The binder covered a largely helical surface of a DUF309 domain-containing protein from Pyrobaculum, together with adjoining strands and loops. This surface mixed aromatic and aliphatic side chains with both acidic and basic ones. The binder was a 114-residue nanobody that reached it through its three variable loops (CDR1, CDR2 and CDR3) and part of its framework. All structures were predictions, and every binding outcome was computed from them rather than measured.

Target sequence: MRYLLIVENPGYTPAHREELIKKVRALLPVISVRVAGPHVEVDVKTEDLERAKEAVERIVGGRVVDVVDITFEKVGGGVRRYVDLFNAERFWEAHNALEDLWRESRNPTLQGLILLAASFVKLQEGSPEKFERLMKEALALMQEDIDCVKIREVKEKAEKALVEKKPFKITCL

Starting nanobody: DVQLQESGGGLVQAGGSLRLSCAASGSISSFFWVGWWRQAPGKEREFVARIFDGRDTRLADSVKGRFTISIDSAENTLALQMNRLKPEDTAVYYCFAWDKAYYWGQGTQVTVSS

Residues were numbered sequentially along each chain, without an antibody numbering scheme. Each round mutated the baseline, meaning the best design up to that point, and was judged against it.

## Round 1: Y102N

The binder's Y102, in CDR3, rested against target W102. Mutation to asparagine was predicted to destabilize the complex severely, and the baseline was kept. The variant could not be placed reliably on the target. Loss of the aromatic ring may have contributed, but the cause remained uncertain.

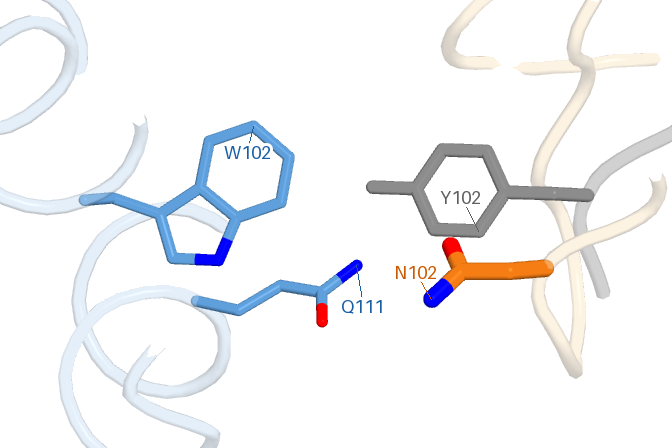
Y102N is shown near target W102 and Q111, with the old side chain in gray, the new one in orange and target residues in blue. In every panel, a dashed line is a polar contact in that particular model; the text counts only contacts that most of the models share.

## Round 2: R58F

R58, in CDR2, formed salt bridges with target E99 and D100 and hydrogen-bonded to N96, while lying near the like-charged R103. With phenylalanine there, the target was expected to be held far more weakly, and the mutation was dropped. No dependable binding mode emerged, probably because an uncharged ring could not pair with the acidic residues.

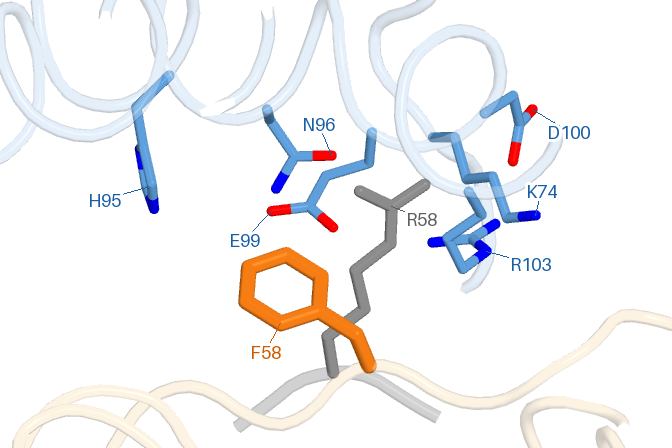
R58F is shown with target N96, E99, D100 and R103.

## Round 3: F52W

F52, in CDR2, sat against target H95, A118 and K122. The tryptophan variant was predicted to bind much more loosely and was discarded. Its position on the target was uncertain, but a plausible explanation was that the larger indole did not fit a space suited to a phenyl ring.

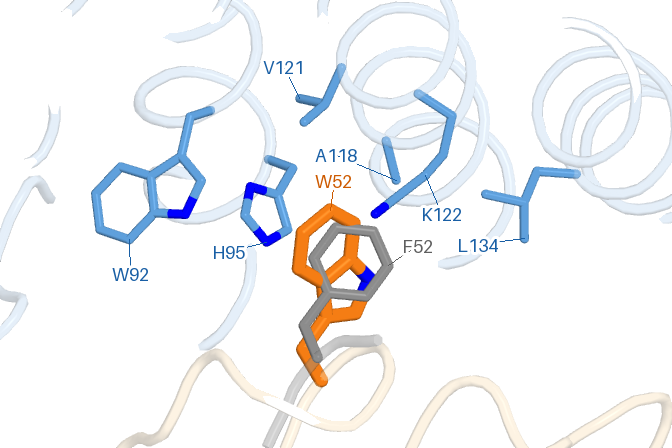
F52W is shown among target W92, H95, A118 and K122.

## Round 4: S30I

S30, in CDR1, only grazed target R133. Introducing isoleucine greatly loosened the modelled grip, so serine stayed. The variant had no well-defined placement, and the marginal original contact did not explain so large a loss.

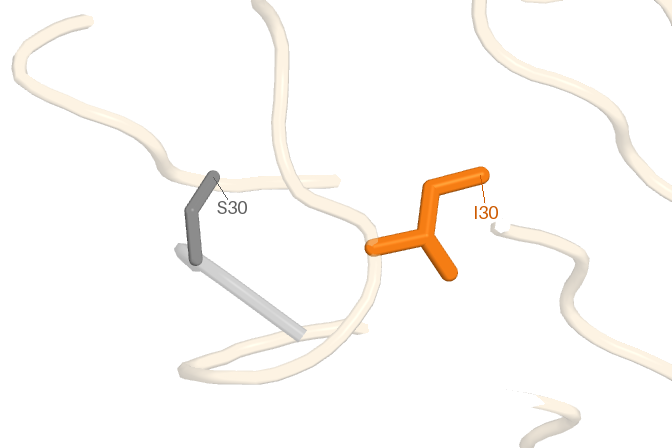
S30I is laid onto the earlier design's pose, with no target residue close enough to be drawn.

## Round 5: F32Y and D53T

F32, in CDR1, lay against target K130, R133 and L134, while D53, in CDR2, formed salt bridges with target K122 and K130. Predicted affinity of the double mutant was far lower, and neither mutation was kept. No trustworthy arrangement of the complex was obtained. The added hydroxyl, the lost negative charge or both could have been responsible.

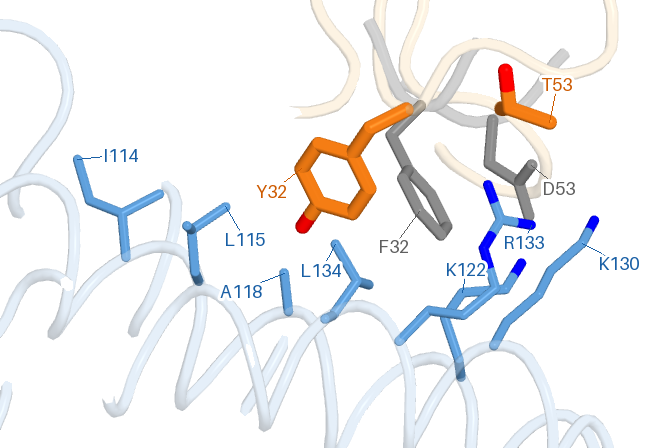
F32Y and D53T are laid onto the earlier design's pose beside target K122, K130, R133 and L134.

## Round 6: D56N

D56, in CDR2, made a salt bridge with target R2, hydrogen-bonded to and leaned on W92, and lay near the like-charged D43. Asparagine strongly destabilized the computed complex and was rejected. The new contacts could not be established. Because asparagine nearly matches aspartate in shape, the loss pointed to a need for the carboxylate.

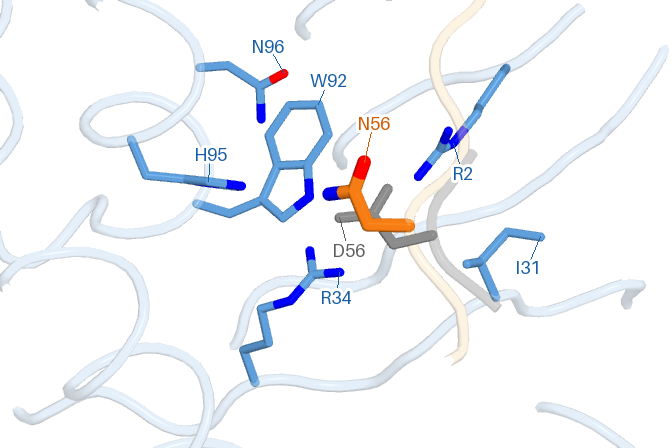
D56N is laid onto the earlier design's pose near target R2, R34 and W92.

## Round 7: R55V

R55, in CDR2, placed its positive charge close to target R25. With valine in its place, the target was predicted to be held more tightly, and this variant became the baseline. V55 made only light contact with target I31, and binder R50 lost its hydrogen bond to target N96. The gain therefore seemed to come from relief of charge repulsion more than from new packing.

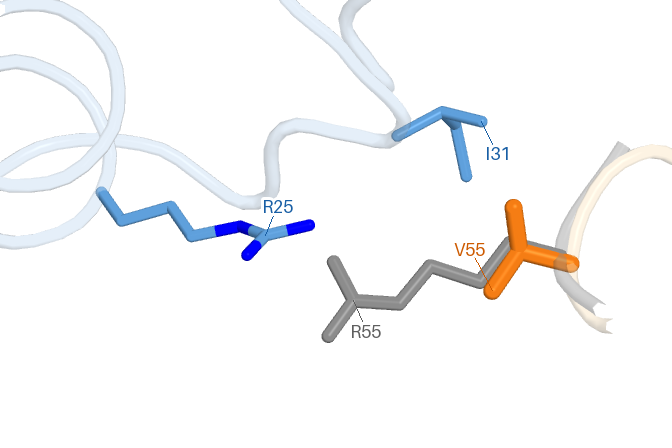
R55V is shown with target R25 and I31.

## Round 8: W98Y

W98, in CDR3, packed against target L115 and E137. The tyrosine variant was modelled as binding more loosely, so tryptophan remained. Y98 merely brushed target Q111, L115, E137 and L141, suggesting that the smaller ring could not cover this helical patch as closely.

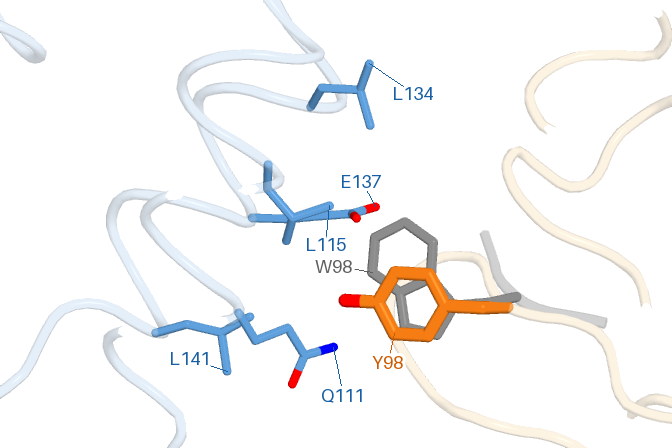
W98Y is shown with target Q111, L115, E137 and L141.

## Round 9: F32V and D56N

These mutations replaced the ring lying on target K130, R133 and L134 and the carboxylate engaging target R2 and W92. Together they sharply weakened the predicted grip and were set aside. The variant lacked a reliable docking position. D56N alone had been very damaging on the earlier baseline, so the effect of F32V could not be separated.

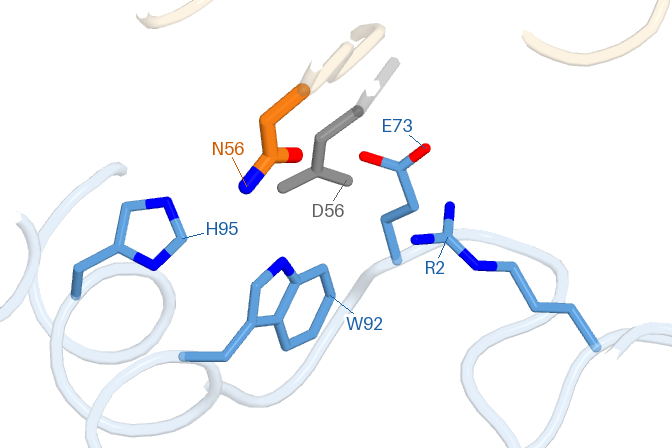
D56N is shown with target R2, E73, W92 and H95.

## Round 10: T57I and Y102W

In this baseline, binder T57 in CDR2 lightly touched target R2, and binder Y102 lay against target W102. Computed affinity was lower for the double mutant, which was not retained. Both new side chains kept those contacts, while a hydrogen bond to target N96 was gained by binder R50 and lost by binder R58. These changes neither explained the decline nor assigned it to one mutation.

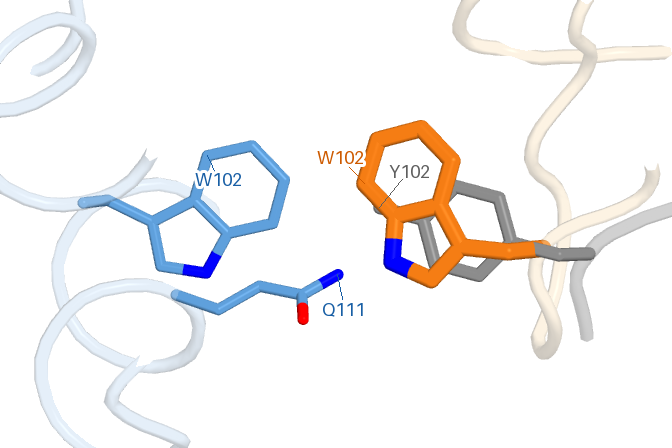
The binder's Y102W is shown beside target W102 and Q111.

## Round 11: V55Y and K100G

V55 skimmed target I31, and K100, in CDR3, rested on target E137. The paired mutations were predicted to stabilize the complex, and both entered the baseline. Y55 packed against target I31, S32 and E125 and hydrogen-bonded to R34 and E125, whereas G100 scarcely reached target E137.

Elsewhere, binder D56 no longer lay near target D43, binder D99 lost a salt bridge to target R133, and binder Y102 stopped packing on target W102. The tyrosine at position 55, offering a ring for packing and a hydroxyl able to donate and accept hydrogen bonds, was a plausible contributor, but neither mutation was tested alone.

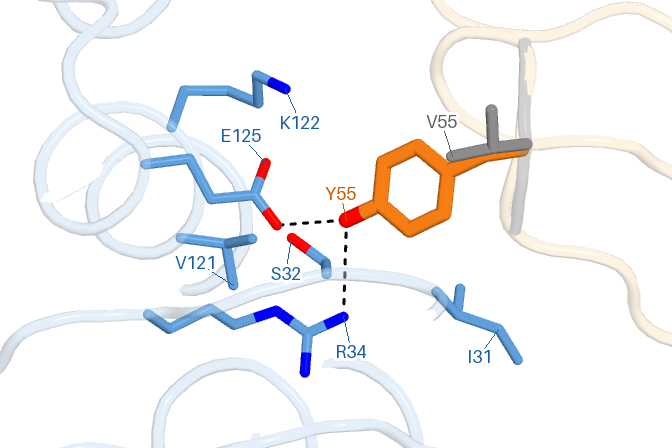
V55Y is shown with target I31, S32, R34 and E125.

## Round 12: F32I

F32, still lying across target K130, R133 and L134, was now mutated by itself. The isoleucine variant was expected to bind far more loosely and was dropped. I32 kept contact with R133 and L134 but not K130. Binder F52 and Y55 lost packing on target K122 and E125, respectively, although binder S30 gained a backbone hydrogen bond to target R133 and binder W33 gained contact with target I114. The flat phenyl ring probably both reached K130 and helped seat the neighbouring CDR2.

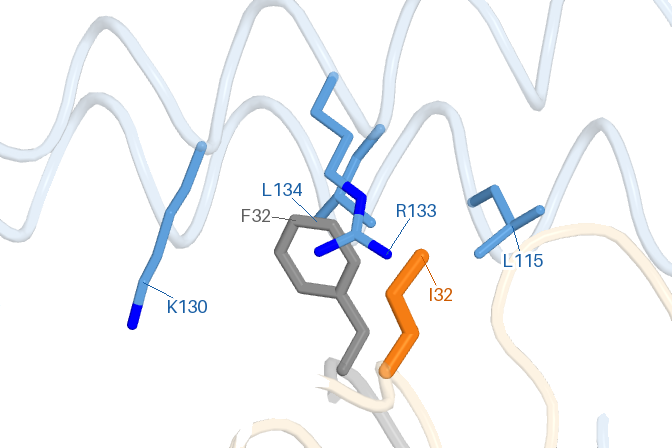
F32I is shown with target K130, R133 and L134.

## Round 13: W98Y

This mutation recurred on the newer baseline, where W98 contacted target L115, L134 and E137. With tyrosine, the target was again predicted to be held more weakly, and the baseline stood. Y98 packed only on L115, which supported the inference that this patch favored the broader indole.

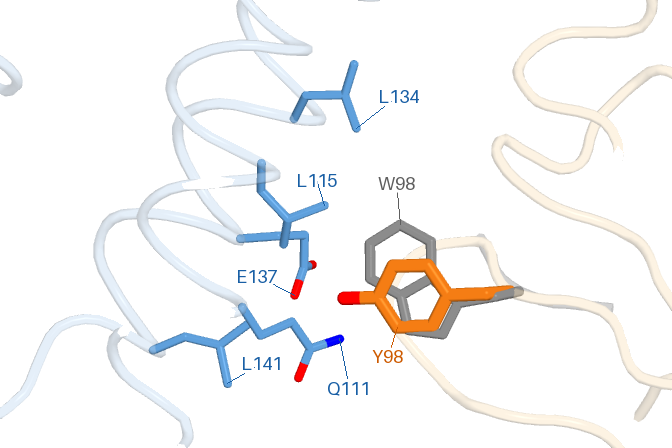
W98Y is shown with target L115, L134 and E137.

## Round 14: R58K

R58 still hydrogen-bonded to target N96, packed on E99 and paired with the charges of E99 and D100. Substituting lysine left the modelled grip about the same, and arginine was retained. K58 preserved the salt bridges but not the packing or hydrogen bonds. Target E73 gained a salt bridge with binder K64 and lost a hydrogen bond with binder T57. Taken with R58F, this suggested that positive charge was the main requirement here.

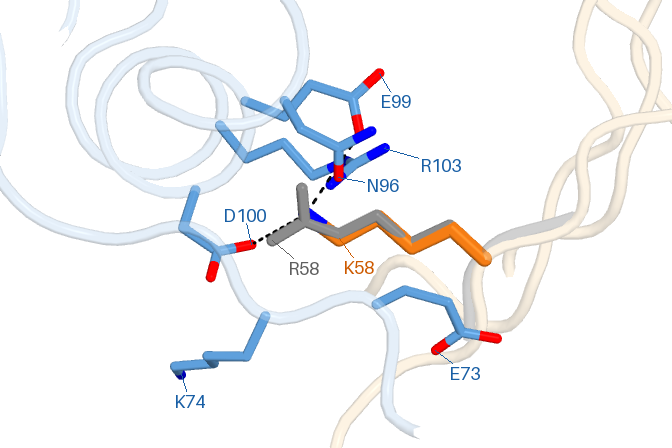
R58K is shown with target N96, E99, D100 and R103.

## Round 15: W33Y

W33, in CDR1, lay against the nonpolar target residues L115, A118 and L134. Predicted affinity was higher with tyrosine, which was carried into the baseline. Y33 kept the L115 contact and hydrogen-bonded to target H95, and binder F52 regained packing on that histidine. The hydroxyl apparently supplied a useful polar partner, and the smaller ring may have let F52 settle closer.

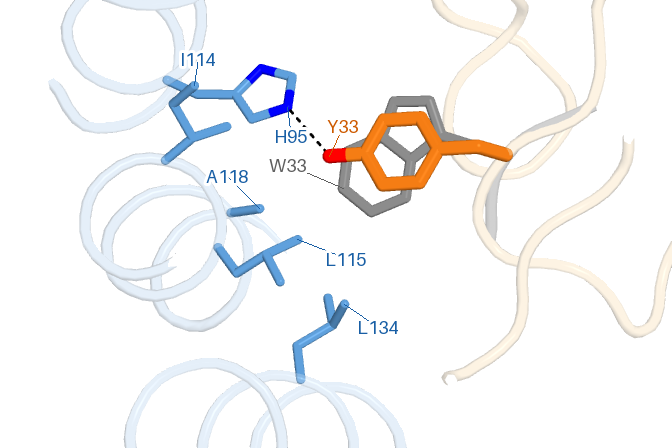
W33Y is shown with target H95, L115, A118 and L134.

## Round 16: F32K and Y33R

F32 covered target K130, R133 and L134, and Y33 engaged target H95 and L115. Making both basic greatly destabilized the predicted complex, and the baseline was unchanged. No credible binding geometry resulted. Lost aromatic packing and added positive charge near the target's basic residues were likely causes, though the two mutations could not be disentangled.

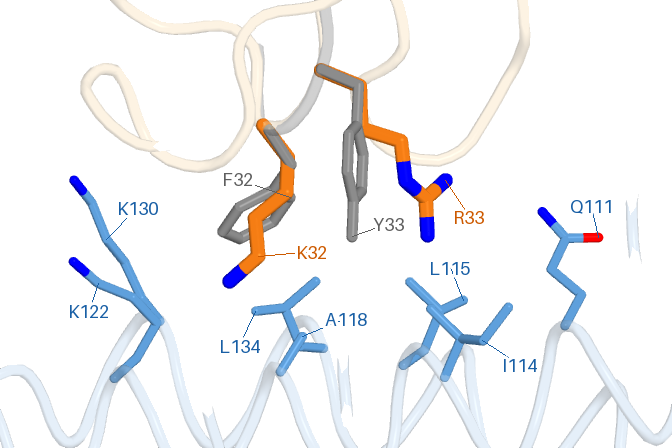
F32K and Y33R are laid onto the earlier design's pose near target L115, K122, K130 and L134.

## Round 17: D56G

D56 retained its salt bridge with target R2 and its hydrogen bond and packing with W92. With glycine, the target was expected to be held more weakly, so aspartate stayed. G56 only glanced against target E73, to which binder T57 gained a backbone hydrogen bond. Binder W37 and Y55 lost packing on target R103 and S32, respectively, and binder R58 lost a hydrogen bond to target N96. The result again implicated the carboxylate, although the contacts did not explain why asparagine had cost more on an earlier baseline.

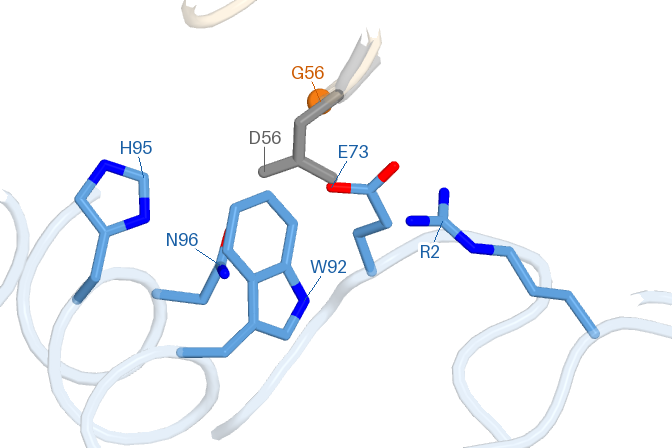
D56G is shown with target R2, E73 and W92.

## The resulting design and the target's preferences

The best design overall carried W33Y, R55Y (by way of valine) and K100G. It was predicted to bind far better than the starting nanobody, with a confidently modelled interface.

Final nanobody: DVQLQESGGGLVQAGGSLRLSCAASGSISSFFYVGWWRQAPGKEREFVARIFDGYDTRLADSVKGRFTISIDSAENTLALQMNRLKPEDTAVYYCFAWDGAYYWGQGTQVTVSS

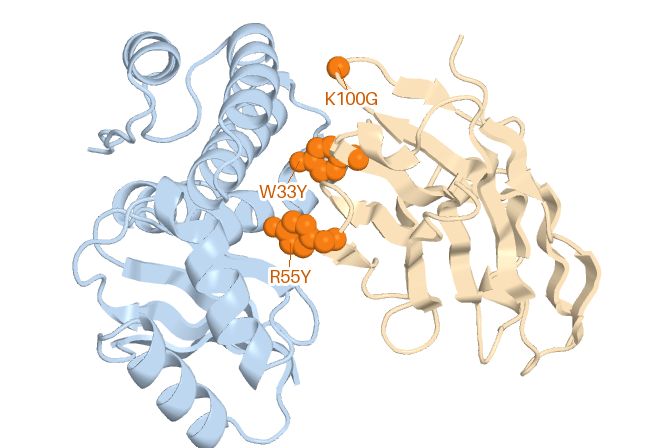
The whole final complex is shown with the target in pale blue, the binder in pale orange and the side chains that differ from the start as orange spheres.

The predictions favored aromatic binder residues sized to each site: phenylalanine at 32 against target K130, R133 and L134, tyrosine at 33 reaching H95, phenylalanine at 52 beside A118 and K122, and tryptophan at 98 over L115 and E137. Position 55 did better uncharged, and best as a tyrosine reaching target I31, R34 and E125, in combination with glycine at 100.

They also favored complementary charges in CDR2, with aspartate at 56 facing target R2 and either arginine or lysine at 58 facing target E99 and D100. Binder R50 paired with target E99, and binder D53 with target K122 and K130, while framework residues W37, F47, D61 and K64 contacted target R103, K74 or F72. None of these six was tested individually.

The changes to avoid, by these predictions, were removing the charge at binder positions 56 or 58, placing arginine at 55 near target R25, making 32 aliphatic or 32 and 33 both basic, enlarging 52 and shrinking 98. Binder S30 and Y102 were also best left as they were, for reasons the contacts did not settle.